Mutating an antibody against an NfeD-like domain

An arginine on a beta strand stands out in this target site, a positive charge with phenylalanine, tyrosine and tryptophan following close behind it in the sequence. The target is an NfeD-like C-terminal domain-containing protein from Oscillatoriales, possibly just one domain of it, and the binder is an antibody Fv with a heavy and a light chain.

Target sequence: MPQAIEFLGESGMFFSNDKPELFSEAIEGVVEETISSLQPGRVRCFGSYWPAQLYKVECQVTLIPEQTVCIVGRVGITLLVMPR

Starting design: VH: QVQLVQSGAEVKKPGSSVKVSCKASGGIFRTSTFGWVRQAPGQGLEWVGSVLPMFDLTNYARKFQGRVTITADKSSNIAYMELTSLRFEDTAVYYCARHFEERPPGSGRSKWRKGEVWGQGTTVTVSS VL: QSALTQPPSASGSPGQSVTISCTGTYNDVADYTFVSWYQQHAGKVPKLMIFEDSFRPSGVPDRFSGSKSGNTASLTVSGLQAEDEADYYCSSKEIMKIIYVFGGGTKLTVL

Folding the sequences together gives this model.
């Protein structure tokens, strides 16, 4: 049975037992508000701006506005992103 | 090219339901927002609701809440709008509109594909 | 849900400029919405003329321009031509949602 994955952020809330949906192919988006390991941000894609957080958090990763990122999944409307 | 083809005209009685389909071709279906907009004879454009299949996210205009269901079938690339408890004032042309903003993954390009296309419209006539 | 107010009609002579306004019922349409403008000839499907307040899709002449200031968006049609006679609708979209609203429409007559 797959395990539930919980993602915790300072302002963003993953309720316990929410499962991420990982995409079979990555989609690109553009950072609107800075995303770091400690701070979720926002990404432009799909004609709108969505909350976004790093997936498989690594130390010292910061994604800044205008940067292109890979969208690898979601939890609810929150996007899970990685550096391109 | 991105295209939307809607199902054919319907004549319905008051109190019945109608389900209009909108077949999408081209682009990436799951990342597009499909909006439903209607226009009664001689009237303006009125938003009914929208769906973004990626999140299974739907929003409906307040006046249709409780009577409309908008869905998207990712396996067939068809969006649907079902309107129940039909009234005479529901007589209108119903359009689907697709907003897309996507960048193909991988090899070599950074160009965004942005656009909006409209289906041809589906006339729904509610009469006794 | 917000409402958008447009004048019911507008007119101009060939070669003139006409501006159609679109005013929200809240005082801050600019901060959380994108405004679009649509042209609709009688019996035809609406055509997107302006999106995200001021951008033109490919194929739309540059004599069509959009702007937004405060709670009002504007569509300006310069160098007015006979084929510009149509109904024009503004719409707004909440930036973080898929919620839309249309204005009541403006019938543009070319005299």
């Amino acid at each position: 049975m797959p395990q539930a994955i919980e993602f915790l952020g300072e302002s963003g809330m993953f309720f316990s037992n929410d499962k991420p949906e990982l995409f079979s192919e990555a989609i690109e988006g553009v950072v609107e508000e800075t995303i770091s390991s400690l701070q979720p941000g926002r990404v432009r894609c799909f004609g709108s701006y969505w909350p976004a957080q790093l997936y498989k958090v690594e130390c010292q990763v910061t994604l800044i506005p205008e940067q292109t990122v890979c969208i690898v999944g979601r939890v609810g409307i929150t996007l899970l992103v990685m550096p391109r | 090219q991105v295209q939307l083809v809607q199902s054919g005209a319907e004549v319905k009685k008051p109190g019945s339901s109608v389900k209009v389909s909108c077949k999408a071709s081209g682009g990436i279906f799951r990342t597009s927002t499909f909006g439903w907009v209607r226009q009664a004879p001689g009237q303006g454009l009125e938003w009914v609701g929208s769906v973004l299949p990626m999140f299974d996210l739907t929003n409906y205009a307040r006046k249709f809440q409780g009577r409309v269901t908008i869905t998207a079938d990712k396996s067939s690339n068809i969006a649907y709008m079902e309107l129940t408890s039909l009234r005479f004032e529901d007589t209108a042309v119903y359009y689907c509109a697709r907003h897309f903003e996507e960048r193909p993954p991988g090899s070599g390009r950074s160009k965004w594909r942005k656009g909006e296309v409209w289906g041809q419209g589906t006339t729904v006539t509610v009469s006794s | 849900q917000s409402a958008l107010t447009q004048p019911p009609s507008a007119s101009g002579s060939p070669g003139q400029s006409v501006t159609i306004s679109c005013t929200g019922t809240y005082n801050d349409v600019a901060d959380y919405t994108f405004v679009s403008w649509y042209q609709q000839h009688a019996g035809k499907v609406p055509k997107l003329m302006i999106f995200e307040d001021s951008f033109r899709p490919s194929g739309v002449p540059d004599r069509f321009s959009g702007s937004k200031s405060g709670n009002t968006a504007s569509l300006t049609v310069s160098g007015l031509q006979a084929e510009d006679e149509a109904d024009y609708y503004c719409s707004s979209k909440e930036i973080m949602k898929i919620i839309y609203v249309f204005g009541g429409g403006t019938k543009l007559t070319v005299l």

Every structure and effect on binding here is a computed estimate, not a measurement. Residues are numbered sequentially along each chain, without an antibody numbering scheme. Each mutant is made from and compared with the incumbent, the best design so far, which at first is the starting design.

Within the binder, the heavy F55N change sharply decreases predicted affinity for the target. Heavy Phe55, in the CDR-H2 loop, rests against target Phe46, Trp50, Arg74, Ile77 and Leu79, a mostly hydrophobic patch. The mutant cannot be placed reliably on the target, so it has no new contacts to inspect. A small polar amide is probably a poor substitute for a ring covering so much greasy surface. Heavy Phe55 stays.

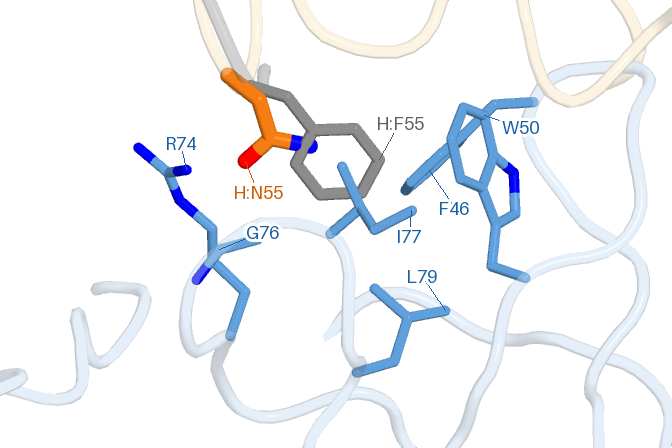
Heavy F55N is laid onto the earlier pose, with the old side chain gray, the new one orange, and target Phe46, Trp50, Arg74, Ile77 and Leu79 blue. Here and below, any dashes link polar atoms that lie close in one sampled model; some don't hold up in repeat predictions, and the text doesn't count them.

With light E52N in place, modelled binding is much weaker than for the incumbent. Light Glu52, in CDR-L2, forms a salt bridge with target Arg44, the strand arginine. Asparagine is shorter and uncharged, and the mutant has no dependable binding position. Loss of the charge pair is the likely cause, and the glutamate is kept.

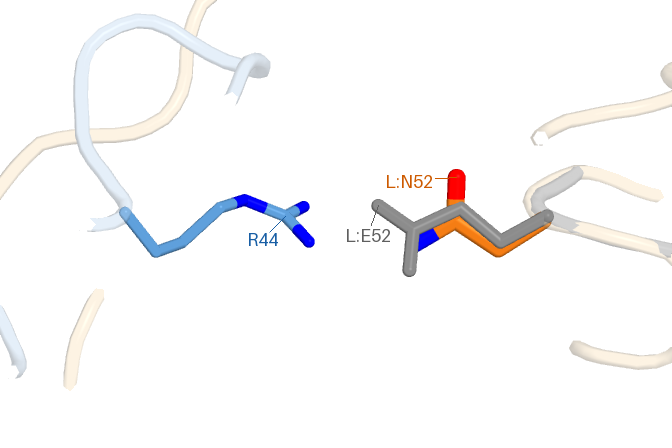
Light E52N is laid onto the earlier pose beside target Arg44.

Heavy E101V is expected to weaken the complex. Heavy Glu101, in CDR-H3, also makes a salt bridge to target Arg44 and lies against target Gly47, so both antibody chains address the same arginine. Valine offers neither charge nor side-chain hydrogen bonds, which may be why this mutant's placement is uncertain. It is set aside.

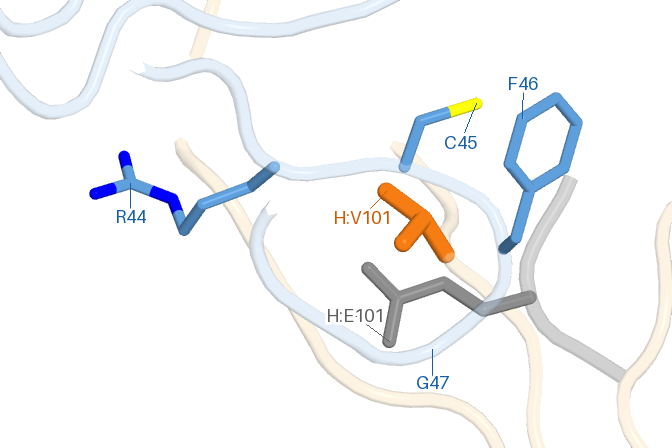
Heavy E101V is shown with target Arg44, Cys45, Phe46 and Gly47.

Computed against the incumbent, heavy R30M is negative for binding. Heavy Arg30, in CDR-H1, only grazes target Glu25 and Ile27, and the methionine mutant yields no trustworthy pose. A loose attraction to the glutamate may be lost, but such faint contacts do not really explain the result. The arginine remains.

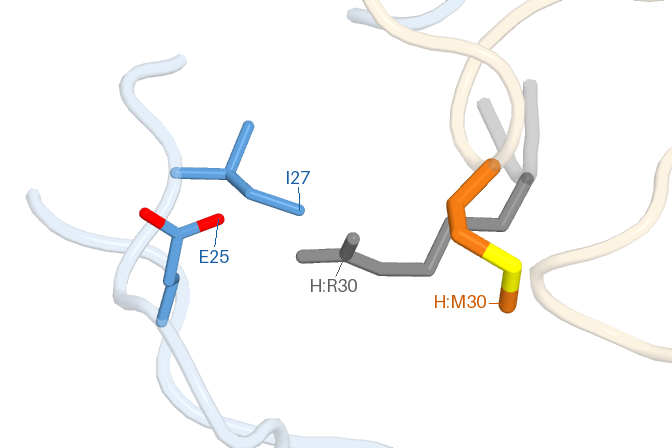
Heavy R30M is shown near target Glu25 and Ile27.

Heavy M54D amounts to a large predicted setback. Heavy Met54, in CDR-H2, leans on target Phe23 and Phe46, whereas with aspartate no convincing complex emerges. A carboxylate must give up water to sit against aromatic rings and gets little in return, which plausibly accounts for the loss. The mutation is dropped.

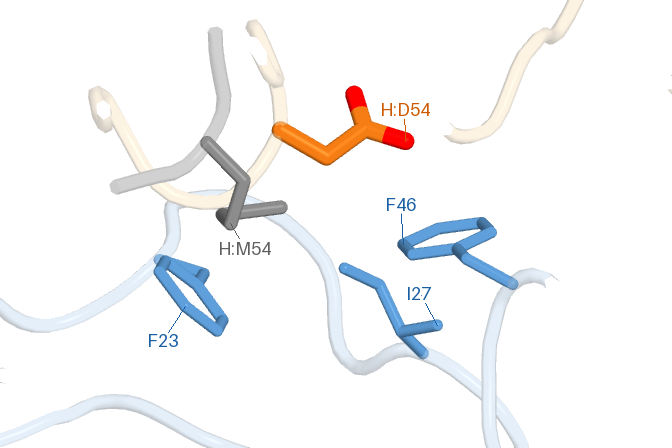
Heavy M54D is shown with target Phe23, Ile27 and Phe46.

The paired change heavy T33L + light E52S greatly decreases predicted affinity. Heavy Thr33, in CDR-H1, just brushes target Phe46, while light Glu52 pairs with target Arg44. The mutant's orientation is unresolved. Removing the salt bridge could be enough, judging from light E52N, but the leucine's effect cannot be separated out. Neither mutation is kept.

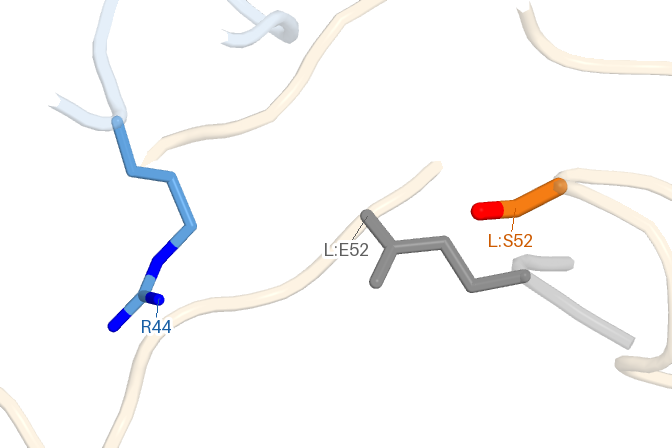
Light E52S is shown beside target Arg44.

With light F34S in place, binding is predicted to be weaker than for the incumbent. Light Phe34, in CDR-L1, sits against target Tyr49, and serine makes no lasting contact with the target. It seems too short to replace the packing of one ring on another. The starting design is still the incumbent.

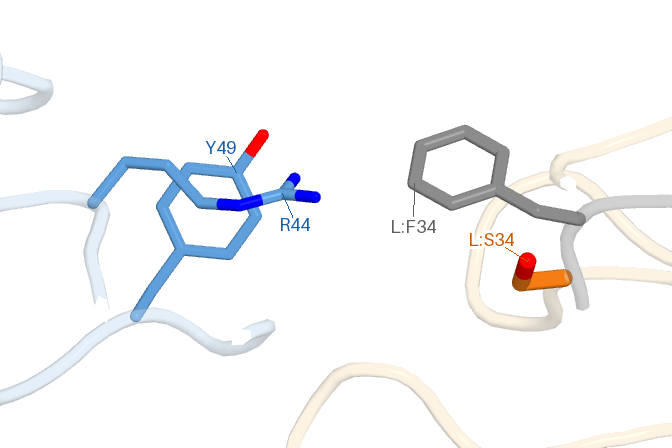
Light F34S is shown with target Arg44 and Tyr49.

Heavy M54I is expected to strengthen the complex greatly. Isoleucine touches target Phe23 and Phe46 just as methionine does, so the contact partners alone do not explain the gain. One reading is that a beta-branched side chain, being less flexible, fits the rings more snugly and gives up less freedom on binding. Unlike aspartate, it also keeps the contact hydrophobic. This mutant becomes the incumbent.

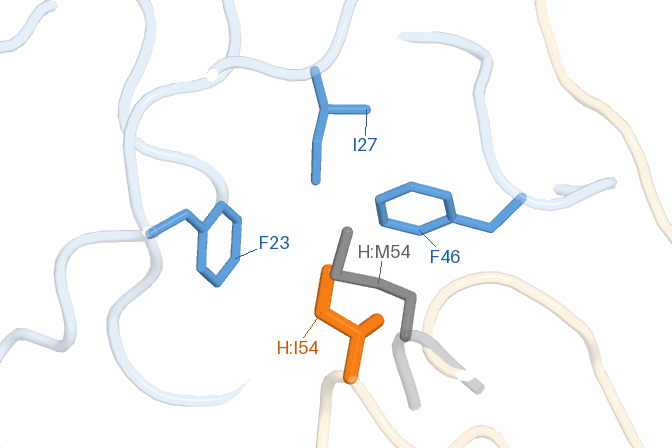
Heavy M54I is shown with target Phe23, Ile27 and Phe46.

Computed against the new incumbent, heavy S110P is flat for binding. Neither serine nor proline at this CDR-H3 position holds a contact with the target. Elsewhere, light Met96 gains packing against target Pro51, while hydrogen bonds are lost between heavy Arg103 and target Thr68 and between the backbones of light Ile95 and target Tyr49. These changes may be minor or may offset each other. Serine is retained.

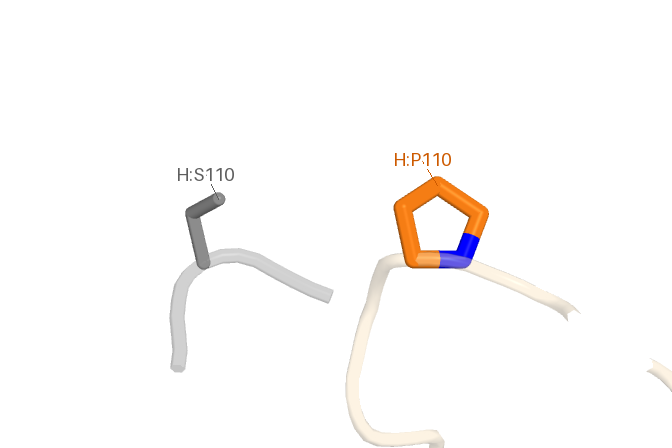
Heavy S110P is shown with the old binder laid onto the new pose and no target residue near enough to draw.

For heavy L57W, the prediction is a major setback. Heavy Leu57, in CDR-H2, lies against target Trp50. Tryptophan keeps that contact and also reaches target Ile77, but the binder shifts. Heavy Asp56 loses its salt bridge to target Arg74, light Ile95 its backbone hydrogen bond to target Tyr49, and light Met96 its packing on target Arg42. The bulky ring apparently makes room for itself at the expense of the wider interface, so a local gain in contact can mislead. Leucine stays.

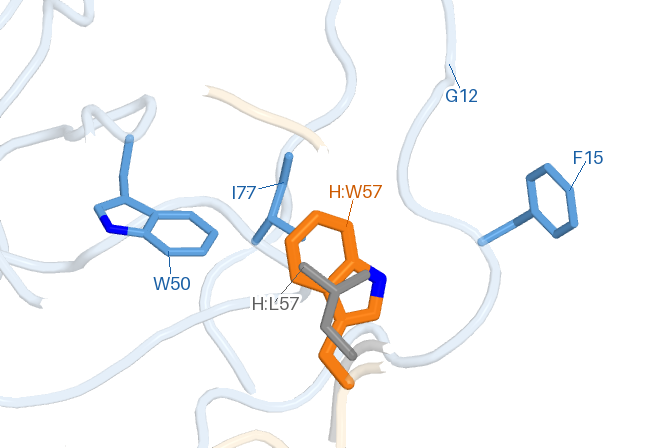
Heavy L57W is shown with target Gly12, Phe15, Trp50 and Ile77.

The heavy E101Q change steeply decreases the binder's modelled affinity. Glutamine has nearly the shape of glutamate without the charge, which makes this an informative comparison. The salt bridge to target Arg44 disappears, and the new side chain merely skims target Cys45, Phe46 and Gly47. The pose moves, and light Glu52 loses its own bridge to that arginine, while the hydrogen bonds from heavy Arg103 to target Thr68 and from light Ile95 to target Tyr49 also go. Together with the valine mutant, this suggests that the negative charge helps hold both chains in position. The incumbent stands.

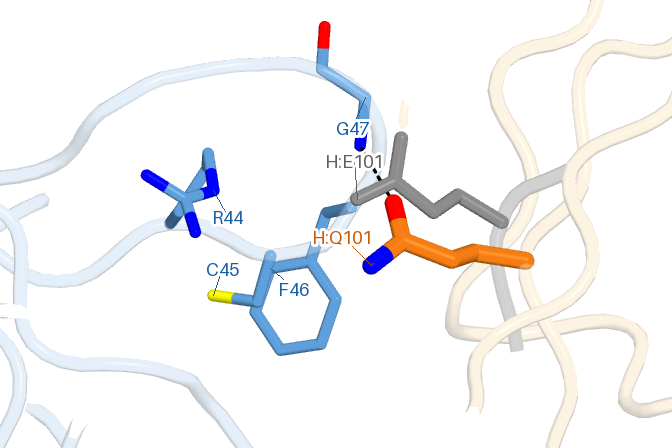
Heavy E101Q is shown with target Arg44, Cys45, Phe46 and Gly47.

With heavy F55L in place, computed binding is stronger than for the incumbent. Leucine keeps the packing against target Trp50 and Arg74 and the backbone hydrogen bond to that arginine, but in this model gives up target Phe46, Ile77 and Leu79. Reduced contact does not by itself explain a gain. Perhaps leucine settles into the patch more easily than a rigid ring, while supplying the hydrophobic surface that the similarly sized asparagine lacks. The incumbent now carries heavy M54I + F55L.

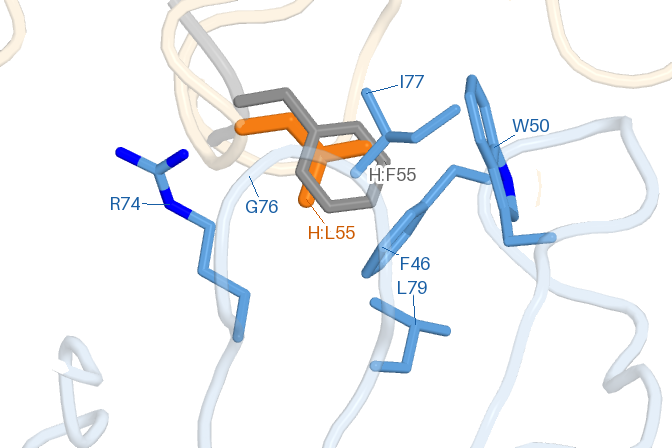
Heavy F55L is shown with target Phe46, Trp50, Arg74, Ile77 and Leu79.

Heavy I54W is expected to weaken the complex severely. Tryptophan still meets target Phe23 and Phe46 and adds target Ile27, but its neighbors lose ground: heavy Leu55 no longer packs against target Arg74, nor heavy Leu57 against target Ile77. Heavy Asp56 does move away from the like charge of target Glu21, evidently without enough benefit. The position seems to require a suitable size as well as hydrophobicity, and isoleucine is kept.

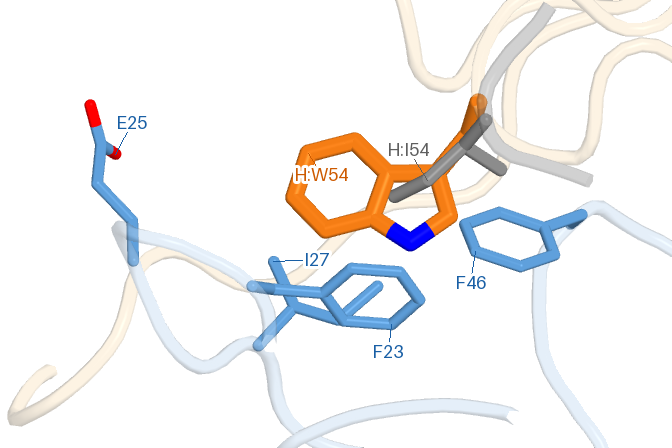
Heavy I54W is shown with target Phe23, Glu25, Ile27 and Phe46.

Set against the incumbent, light E94K has a computed outcome that is about level. Light Glu94, in CDR-L3, makes only glancing contact with target Ser48, and lysine finds no consistent partner. Even a charge reversal can pass with little effect, presumably because this side chain is hardly part of the interface. It is not carried forward.

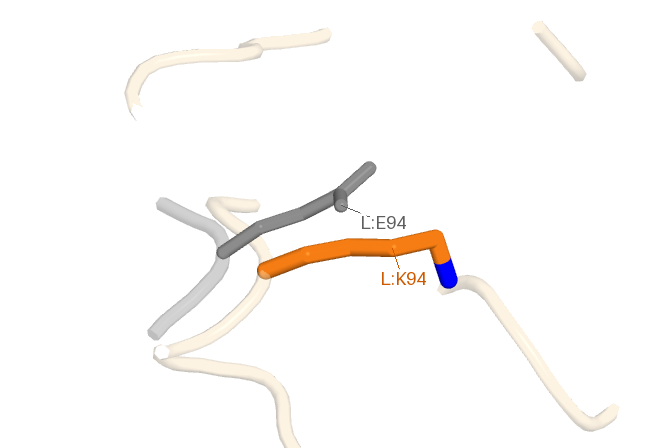
Light E94K is shown with no target residue close enough to draw.

Light E52R + I95L is, in sum, a large predicted setback. Light Arg52 trades the salt bridge with target Arg44 for a hydrogen bond and packing with target Tyr49. In CDR-L3, light Leu95 leaves that tyrosine for packing and a backbone hydrogen bond with target Ser48. Light Tyr32 picks up contacts with target Glu33, Arg42 and Tyr49, and heavy Lys114 is no longer near the like charge of target Arg44. However, heavy Leu57 loses target Ile77, and light Lys93 loses its hydrogen bond to the backbone of target Gly47. The missing acid is a reasonable suspect, given the other light Glu52 mutants, but neither mutation is isolated here. Both are discarded.

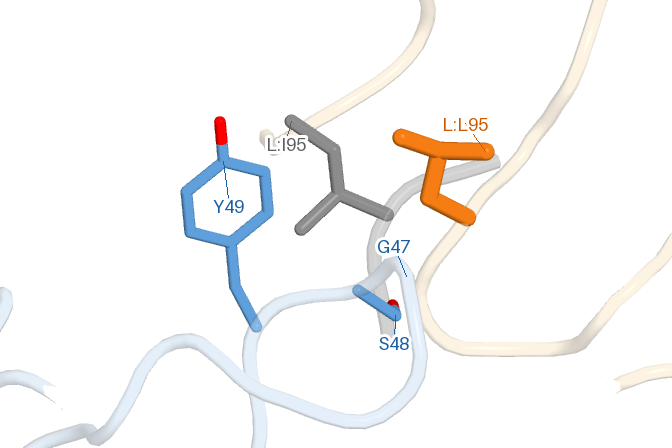
Light I95L is shown with target Gly47, Ser48 and Tyr49.

Within the binder, heavy K114R + light M96D increases predicted affinity. Light Met96, in CDR-L3, lies against target Arg42 and Pro51 and has a backbone hydrogen bond to target Ser48. Aspartate replaces these with a salt bridge to target Arg42. In CDR-H3, heavy Arg114 stays near the like charge of target Arg44, as the lysine does, and elsewhere light Lys93 loses its bond to target Gly47. The new charge pair is an appealing explanation, but the gain can only be assigned to the mutations together. Both enter the incumbent.

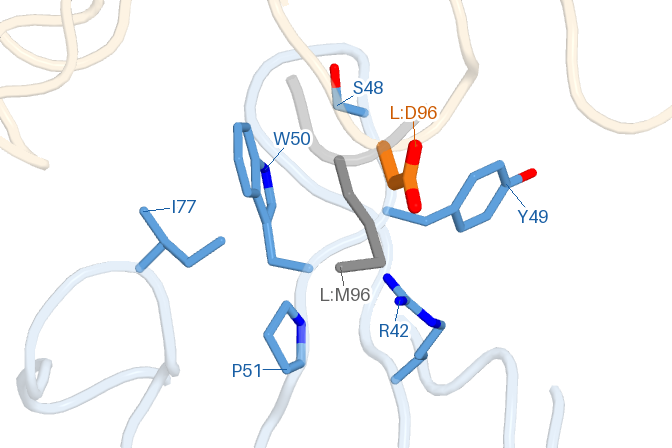
Light M96D is shown with target Arg42, Ser48, Tyr49, Trp50 and Pro51.

The best design overall carries heavy M54I + F55L + K114R and light M96D. It is predicted to bind far better than the starting design, and its interface is modelled with confidence.

Final design: VH: QVQLVQSGAEVKKPGSSVKVSCKASGGIFRTSTFGWVRQAPGQGLEWVGSVLPILDLTNYARKFQGRVTITADKSSNIAYMELTSLRFEDTAVYYCARHFEERPPGSGRSKWRRGEVWGQGTTVTVSS VL: QSALTQPPSASGSPGQSVTISCTGTYNDVADYTFVSWYQQHAGKVPKLMIFEDSFRPSGVPDRFSGSKSGNTASLTVSGLQAEDEADYYCSSKEIDKIIYVFGGGTKLTVL

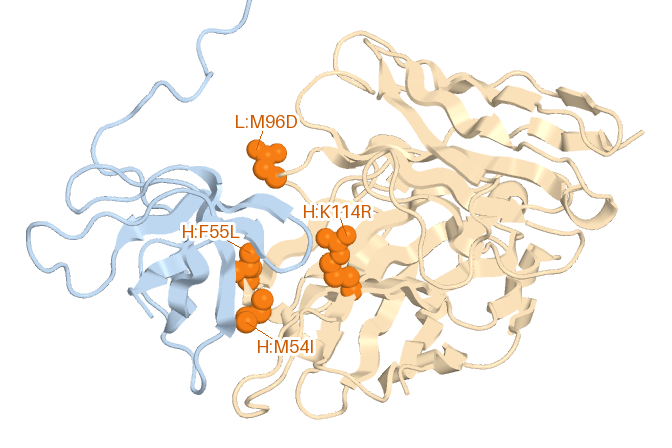
The whole final complex is shown with the target pale blue, the binder pale orange, and side chains that differ from the start as orange spheres.

The predictions favor a binder that meets this target's arginines with acids and its aromatic rings with well-fitted hydrophobic side chains. Target Arg44 is best served by glutamates at both heavy 101 and light 52, since every mutant lacking either fares worse. Light Asp96, favored in company with heavy Arg114, pairs with target Arg42. Heavy Asp56 pairs with target Arg74 and heavy Arg103 with target Glu28, though neither is tested by mutation. Over target Phe23, Phe46, Trp50 and Ile77, the preference is for medium aliphatic residues, namely heavy Ile54, Leu55 and Leu57, while target Tyr49 suits the ring of light Phe34. Heavy Arg30 is worth keeping for reasons that remain unclear, and heavy 110 and light 94 tolerate the changes tried. The predictions argue against removing the acids around target Arg44, putting small polar or charged residues against the aromatic surface, and crowding heavy 54 or 57 with tryptophan.